Comparing minibinder variants against glucosamine-6-phosphate deaminase

The target was glucosamine-6-phosphate deaminase from Halalkalibacterium halodurans, an enzyme of amino sugar metabolism. The site consisted of glycine-rich loops around a partly hydrophobic pocket, flanked by helices bearing lysine, arginine and tyrosine side chains.

Target sequence: MKIIEAKHFDDMSLKAAQFMIEKIQRDPTITLGLATGGTPQKMYELLINDHRTNGTSYHQVTTFNLDEYIGLDRHDPNSYYTYMHKALFDHIDIRDEQAFLPNGTASNFNAECERYEALIQQRGGIDLQVLGIGANGHIGFNEPGTSFESSTHIVKLTDSTREANARYFNDLSEVPTEAITMGIQSIMNAKEILLLASGKKKADALYQLIHGKVDESFPASVLQRHEQVTIIADREALQKVAVSSN

Starting binder, 69 residues: RFVLDFDDEDFVEQVDELLKWALANPDSADGQQLKAMVREHGALMLQEYIDAVKDNFDEPELKAIAERR

Predicted complex (target, then binder):
Amino acid sequence: MKIIEAKHFDDMSLKAAQFMIEKIQRDPTITLGLATGGTPQKMYELLINDHRTNGTSYHQVTTFNLDEYIGLDRHDPNSYYTYMHKALFDHIDIRDEQAFLPNGTASNFNAECERYEALIQQRGGIDLQVLGIGANGHIGFNEPGTSFESSTHIVKLTDSTREANARYFNDLSEVPTEAITMGIQSIMNAKEILLLASGKKKADALYQLIHGKVDESFPASVLQRHEQVTIIADREALQKVAVSSN
Amino acid sequence: RFVLDFDDEDFVEQVDELLKWALANPDSADGQQLKAMVREHGALMLQEYIDAVKDNFDEPELKAIAERR
């Protein structure tokens, strides 16, 4: 594992964007694994700015997202499809047929999981996978206890998770009950992994990732077995791992 | 708690506080605008809402919540 310390969230986002831009410029046909959330949003803004000002092209780039909710129309404001278009895809020259997410409205979700895995392999696999990390060690929707051998699969949301999200929907019956996620093995098949983490709430998770045991109770710990992992994290997130300057 | 790839708990908590203020102040134009933005753009665009409150809103209590980080 290679660790790159950033000063704070904005510096982490800058370093992450520079890392991504270098990879894309070296291989304009790169296949990227992408993720949603608040953490990568500034990095995506910086990619858009570089595309607009320096001309970095996404026209031959392929992308695969980690996951998608089951039961949301792709144009639903709460879908991962809509997030990716608003945060990145609509502002760069990636072609629609090159930007992939799992199909949350497929007629057969087990078949969709198999199709998504097969599609990744058909495109030559993922060259660079962007990851976050949960405080409990989850990566994607792979919660503690998920098998390290898991491929793309369906995960169930808990009732407490659905209740916490209800304010973003018209009523609880509209809150997704399941999602499709790339498995831990699917993530480990990527040639290179870029993991981002910010803030003091991530400090224990990063300690466990770097120094802890490889165990399915902490899914991110499997990344110790990967030969090409770069962690970009800010000082707060690294406060329990790196020897800080006095 | 919304399930996200990055476990953005700090951003989620901040947006939740903004929305709670908006619900408690139904006559506020800023509160109404925030609710409309979240309904239109969804739960995942967390940084967008925080930035919008900082940059474009007038309500001092909302701005204080958005600037807490």

A structure prediction model produced all the structures and binding outcomes described here, and none was measured.

At the start, the binder's N-terminal loop lay across the site, with Phe6 in the pocket between Asp5 and Asp7. Acidic side chains on its first helix met target Lys201 and Arg167, and a later loop rested on target Tyr80 and Tyr83. Each candidate was made by changing the best design so far and was then compared with it. Residues belong to the binder unless marked as the target's.

1. Serine in place of Asp5 made little difference to the calculation and was not kept. The aspartate had hydrogen-bonded to target Thr36 but sat near the like charge of target Asp67. Serine held Thr36 through its backbone and hydrogen-bonded to Asp67, while giving up packing against target Leu66. These effects may have offset each other.

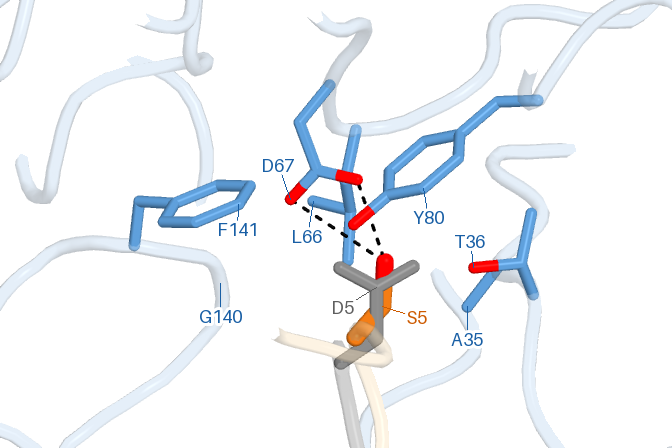
Serine (orange) in place of Asp5 (gray), with target residues including Thr36, Leu66 and Asp67 in blue. Only one of the repeated predictions is pictured each time, with dashes for its possible hydrogen bonds; the text counts only contacts that most of the models share.

2. Arginine in place of Asp10 was disfavored by the calculation. Asp10 had formed a salt bridge from the first helix to target Lys201, and after the change the model could not place the binder reliably. Setting a positive charge opposite a lysine probably turned attraction into repulsion.

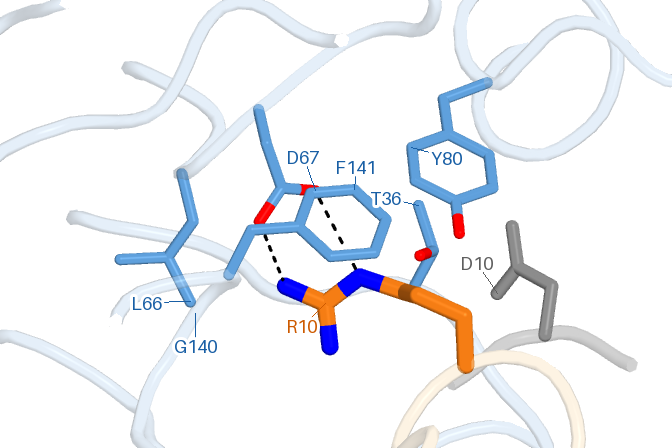
Arginine in place of Asp10, with the old binder laid onto the new pose and target Thr36, Asp67 and Tyr80 drawn.

3. Threonine in place of Phe2, together with glutamine in place of Asp10, was disfavored. No dependable binding geometry emerged. The changes removed both a ring that had leaned on target Asn165 and Tyr168 and a charge paired with target Lys201, so either could have been responsible.

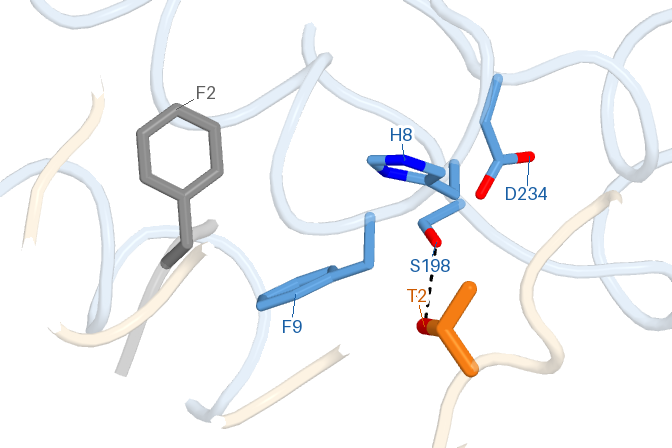
Threonine in place of Phe2, with the old binder overlaid on the new pose and target His8, Phe9, Ser198 and Asp234 drawn.

4. Serine in place of Asp5, combined with lysine in place of Arg39, was favored by the calculation and became the best design so far. Serine again replaced a like-charge approach to target Asp67 with a hydrogen bond, while either residue at position 39 only grazed target Pro77. Since serine alone had been neutral, the lysine or the combination presumably mattered, but the contacts did not show how.

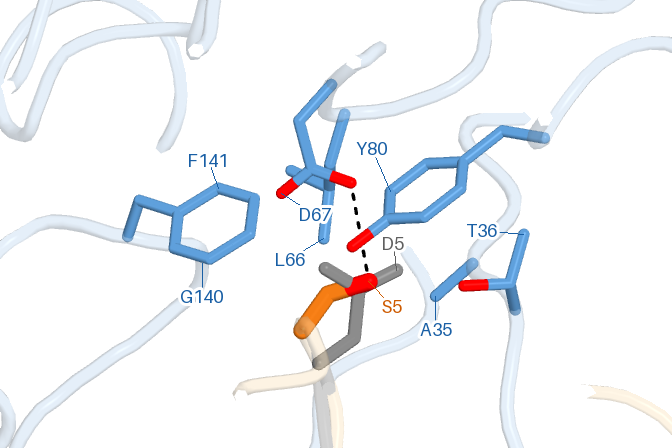
Serine in place of Asp5, among target residues including Ala35, Thr36 and Asp67.

5. Aspartate in place of Lys20 was favored and carried forward. The lysine, on the first helix, had found no lasting partner, whereas aspartate made a salt bridge to target Arg167, which already paired with binder Asp16 a helical turn away. The gain plausibly came from extending this acidic patch and removing a positive charge near the arginine.

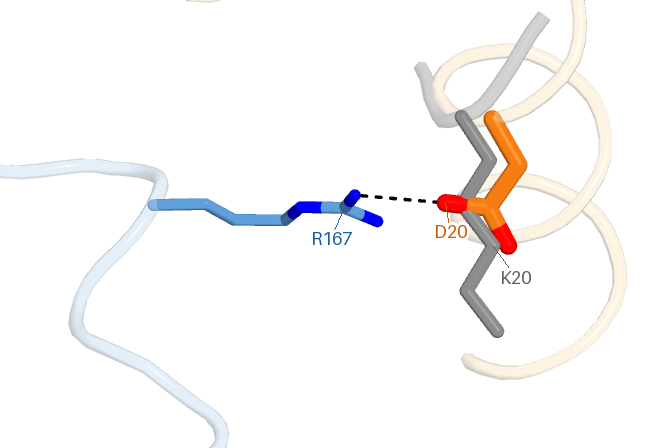
Aspartate in place of Lys20, beside target Arg167.

6. Asparagine in place of His41 was neither favored nor disfavored, so histidine stayed. Both side chains hydrogen-bonded from the second helix to target Lys86, suggesting that one acceptor could stand in for the other. Elsewhere, Asp51 gained a salt bridge to target Lys42, while Phe6 lost some of its pocket contacts.

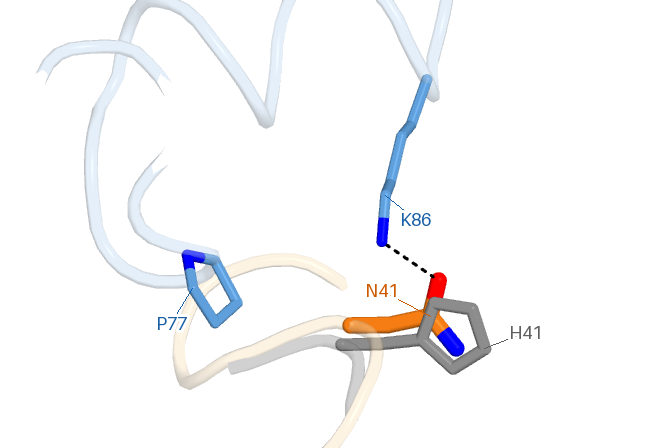
Asparagine in place of His41, with target Pro77 and Lys86.

7. Phenylalanine in place of Leu19, with tyrosine in place of Gln47, was disfavored by the calculation. The tyrosine preserved a backbone hydrogen bond to target Gln41 and spread over target Phe9, Gly38 and Lys42. However, Phe19 failed to reproduce the leucine's packing against target Arg167 and Tyr168, and Asp16 lost its salt bridge to that arginine. Losses along the first helix may have outweighed the new packing, although neither change was tested alone.

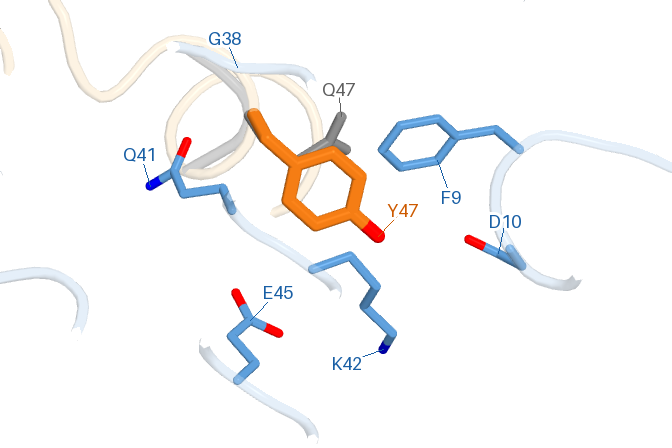
Tyrosine in place of Gln47, near target Phe9, Gly38, Gln41 and Lys42.

8. Glutamine in place of Glu13 left the prediction about level and was set aside. The salt bridge to target Lys201 became a hydrogen bond. A neutral polar group seemed sufficient here, perhaps because Asp10 still offered that lysine a negative charge.

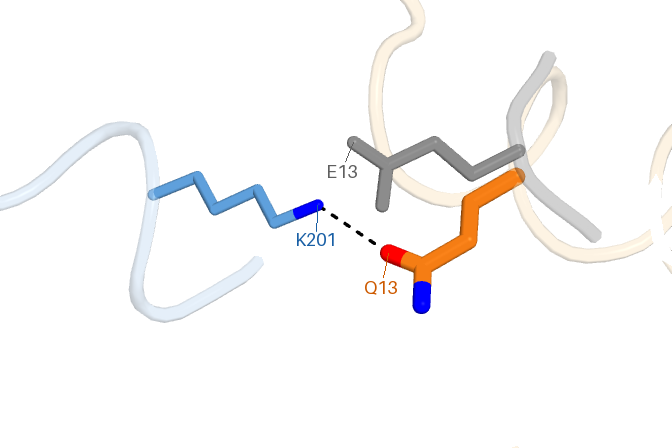
Glutamine in place of Glu13, beside target Lys201.

9. A candidate with serine in place of Asp7 and aspartate in place of Glu13 was disfavored. The shorter acid at position 13 still paired with target Lys201. Serine hydrogen-bonded to target His138, but lacked Asp7's hydrogen bond to the backbone of target Ala135 and its packing against target Gly134 and Lys202. Position 7 therefore looked the likelier cause, though the paired changes left this unproven.

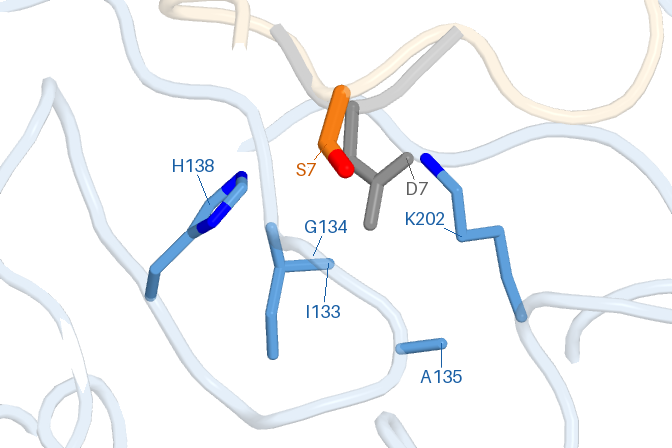
Serine in place of Asp7, with target Gly134, Ala135, His138 and Lys202.

10. Serine in place of Asp8, along with glutamate in place of Asp51, was strongly disfavored by the calculation. The binder's placement became uncertain. Asp8 had hydrogen-bonded to the backbone of target Gly38 and Thr39 and to the Thr39 side chain. Backbone amides in such a loop often cradle a carboxylate, which a short, neutral serine would imitate poorly. Glutamate may also have contributed, since position 51 lay near the like charge of target Glu45.

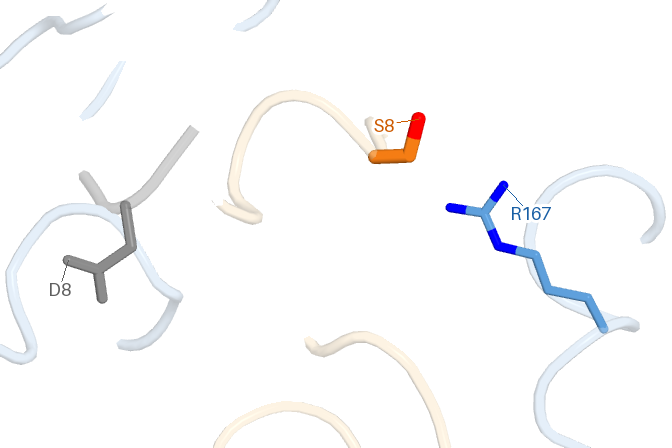
Serine in place of Asp8, with the old binder laid onto the new pose and target Arg167 drawn.

11. With tyrosine in place of Phe2, the calculation showed no clear preference, and phenylalanine remained. Phe2 had rested against target Asn165, whereas tyrosine only brushed that residue and others, including target His138 and Thr161. This end of the binder seemed loosely held, since Arg1 and Val3 also found new partners.

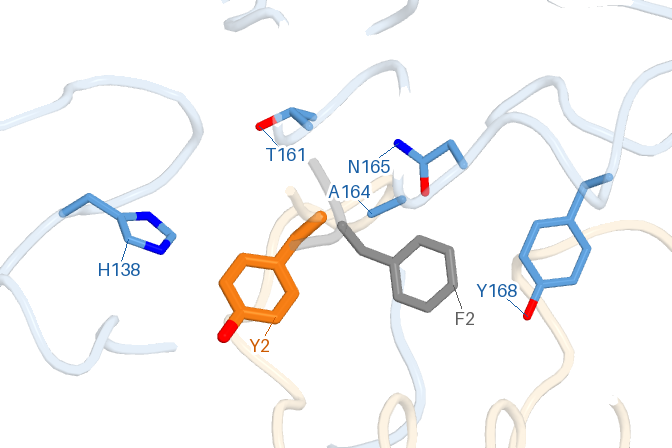
Tyrosine in place of Phe2, near target His138, Thr161 and Asn165.

12. Tyrosine in place of Asp7, paired with isoleucine in place of Leu44, was strongly disfavored. Isoleucine retained the contacts with target Tyr80 and Tyr83, but the binder shifted. Tyr7 reached target Ala35 and Gly132 in the pocket used by Phe6, which lost its contact with Ala35, and Ser5 lost its hydrogen bond to target Asp67. The added ring probably competed for the pocket and pulled the loop out of register, although its effect was not isolated.

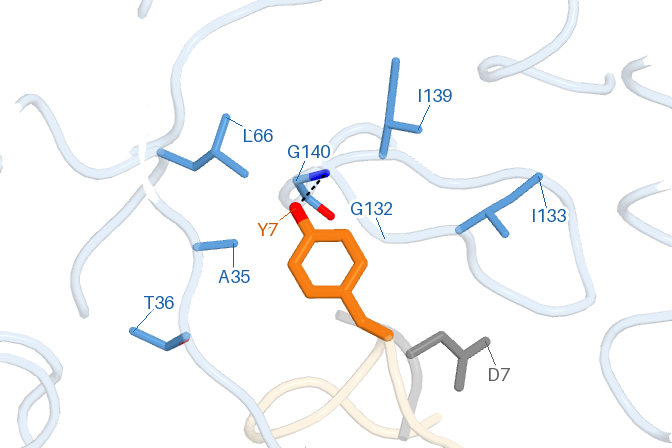
Tyrosine in place of Asp7, among target Ala35, Leu66, Gly132 and Gly140.

13. Phenylalanine in place of Arg69 was strongly disfavored by the calculation. The C-terminal arginine had only skimmed target Phe9 and Ser198, and phenylalanine made no persistent contact. Farther away, Phe11 lost its packing against target Phe9, and Phe6 lost contacts with target Thr36 and Val130. The local contacts did not explain so large an effect.

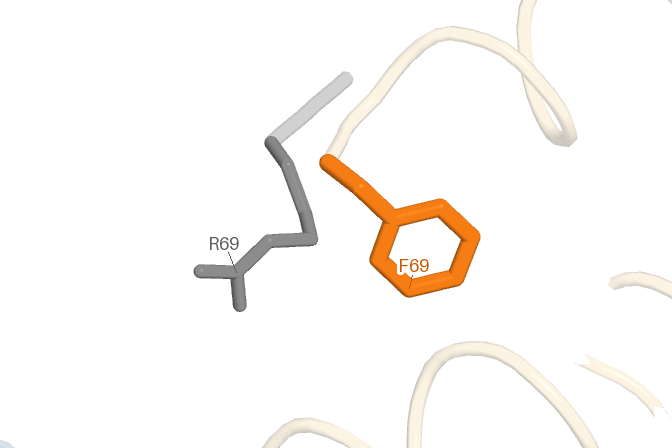
Phenylalanine in place of Arg69, with the old binder overlaid on the new pose and no target residue near enough to draw.

14. Asparagine in place of Glu48 came out about even and was not adopted. Glutamate had made only glancing contact with target Gln41, while asparagine hydrogen-bonded to it. That exposed bond may have been worth little in competition with water, or been offset by the loss of Glu40's backbone hydrogen bond to target Lys86.

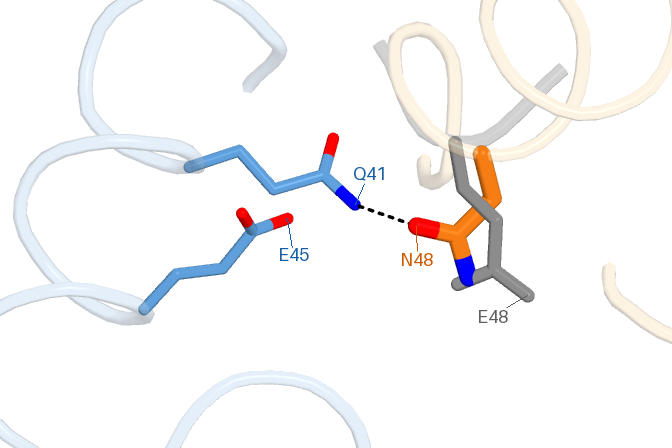
Asparagine in place of Glu48, with target Gln41 and Glu45.

15. Glycine in place of Leu4 was favored by the calculation, giving a new best design so far. Neither residue made much contact itself. With glycine, however, neighboring Ser5 gained backbone hydrogen bonding to target Thr36, and Asp7 hydrogen-bonded to target His138. Glycine allows backbone angles that leucine resists, and this may have let the loop settle more closely into the site.

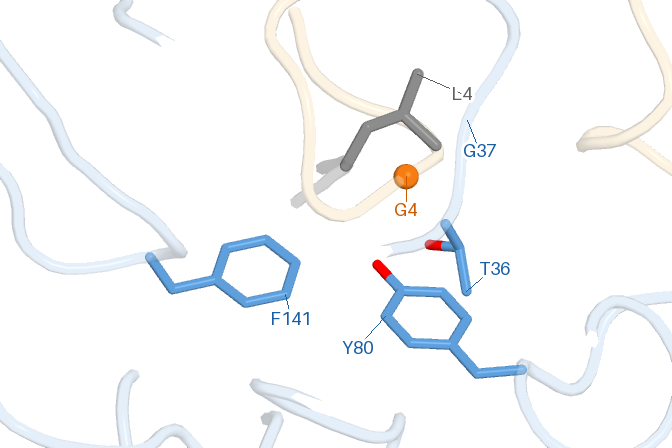
Glycine in place of Leu4, near target Thr36, Gly37, Tyr80 and Phe141.

16. Phenylalanine in place of Met45 was disfavored. Both side chains lay against target Gln41, Tyr83, Lys86 and Ala87, but Glu40 lost its backbone hydrogen bond to target Lys86, and Asp7 lost those to target Ala135 and His138. Flexible methionine may have fitted this surface with less disturbance than a rigid ring.

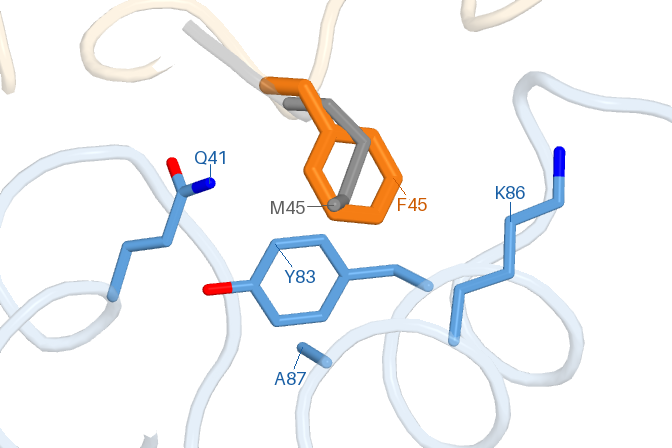
Phenylalanine in place of Met45, with target Gln41, Tyr83, Lys86 and Ala87.

17. Threonine in place of Phe2 and glutamine in place of Phe6 were together disfavored by the calculation. Gln6 hydrogen-bonded to the backbone of target Gly132 but lacked the ring's contacts with target Thr39, Pro40, Val130 and Leu196. Thr2 touched the target only lightly, where Phe2 had packed against target His138. Poorer filling of the pocket was a likely cause, but threonine, present only in disfavored candidates, could have shared the blame.

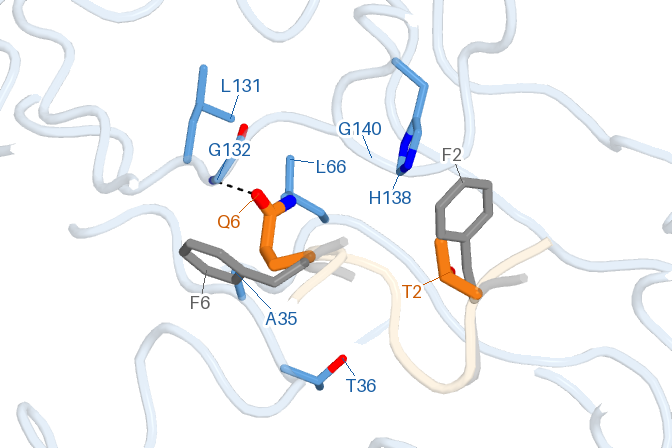
Glutamine in place of Phe6 and threonine in place of Phe2, with target Ala35, Leu131, Gly132 and His138.

18. Asparagine in place of His41, now in a binder carrying Gly4, was favored and kept. The hydrogen bond to target Lys86 persisted, and Asp7 lost its bond to the backbone of target Ala135, so the contacts offered no reason for the gain. The same change had been neutral in candidate 6, suggesting either dependence on the surrounding sequence or variability in the prediction.

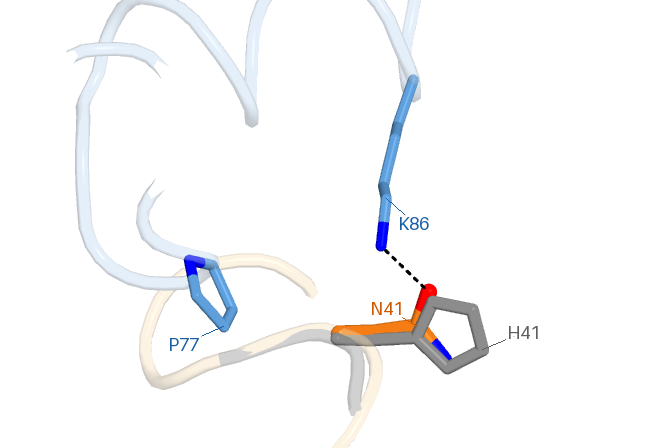
Asparagine in place of His41, beside target Pro77 and Lys86.

19. Tyrosine in place of Asn41, with aspartate in place of Glu59, was favored by the calculation, and both changes were retained. Tyrosine gave up the hydrogen bond to target Lys86 and merely brushed it and target Pro77, while neither acid at position 59 engaged the target steadily. That hydrogen bond was apparently dispensable, but the contacts did not explain the improvement or assign it to either change.

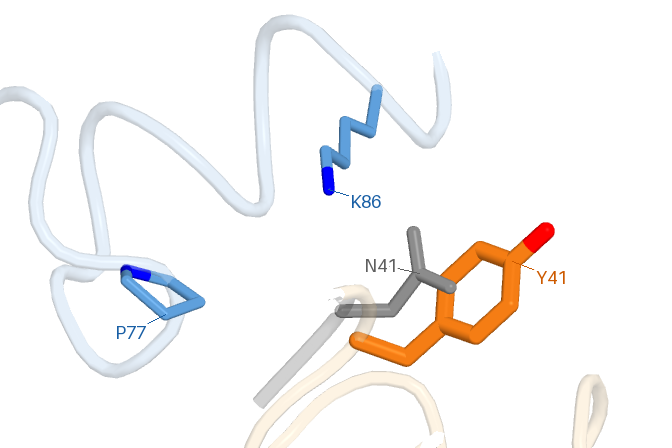
Tyrosine in place of Asn41, near target Pro77 and Lys86.

Candidate 19 was the best overall, strongly favored over the start and with a confidently predicted interface. It carried glycine in place of Leu4, serine in place of Asp5, aspartate in place of Lys20, lysine in place of Arg39, tyrosine in place of His41 and aspartate in place of Glu59.

Final sequence: RFVGSFDDEDFVEQVDELLDWALANPDSADGQQLKAMVKEYGALMLQEYIDAVKDNFDDPELKAIAERR

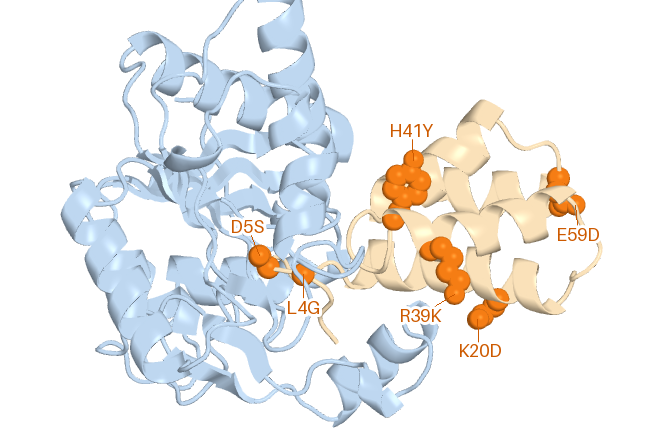
The whole final complex, with the target in pale blue, the binder in pale orange and the side chains that differ from the start as orange spheres.

For this target, the predictions favored a closely fitting N-terminal loop: glycine at position 4, a small polar residue at 5 beside target Thr36 and Asp67, phenylalanine at 6 in the pocket, and aspartates at 7 and 8 against the target's glycine-rich loops. The evidence for positions 6 to 8 came from contacts and paired changes. Along the first helix, they favored acids at position 10 for target Lys201 and at 16 and 20 for target Arg167, while position 13 tolerated a neutral amide. Aliphatic side chains at 19, 44 and 45 covered target Tyr168, Tyr80 and Tyr83.

The calculation disfavored a positive charge at position 10, phenylalanine at 45 and, for unclear reasons, phenylalanine in place of the terminal arginine. Paired changes also argued against a polar residue at 6, removing the acids at 7 or 8, and crowding aromatic rings into positions 7 or 19. Overall, the predictions preferred a binder that filled the pocket, preserved the loop's hydrogen bonding and faced target Lys201 and Arg167 with negative charge.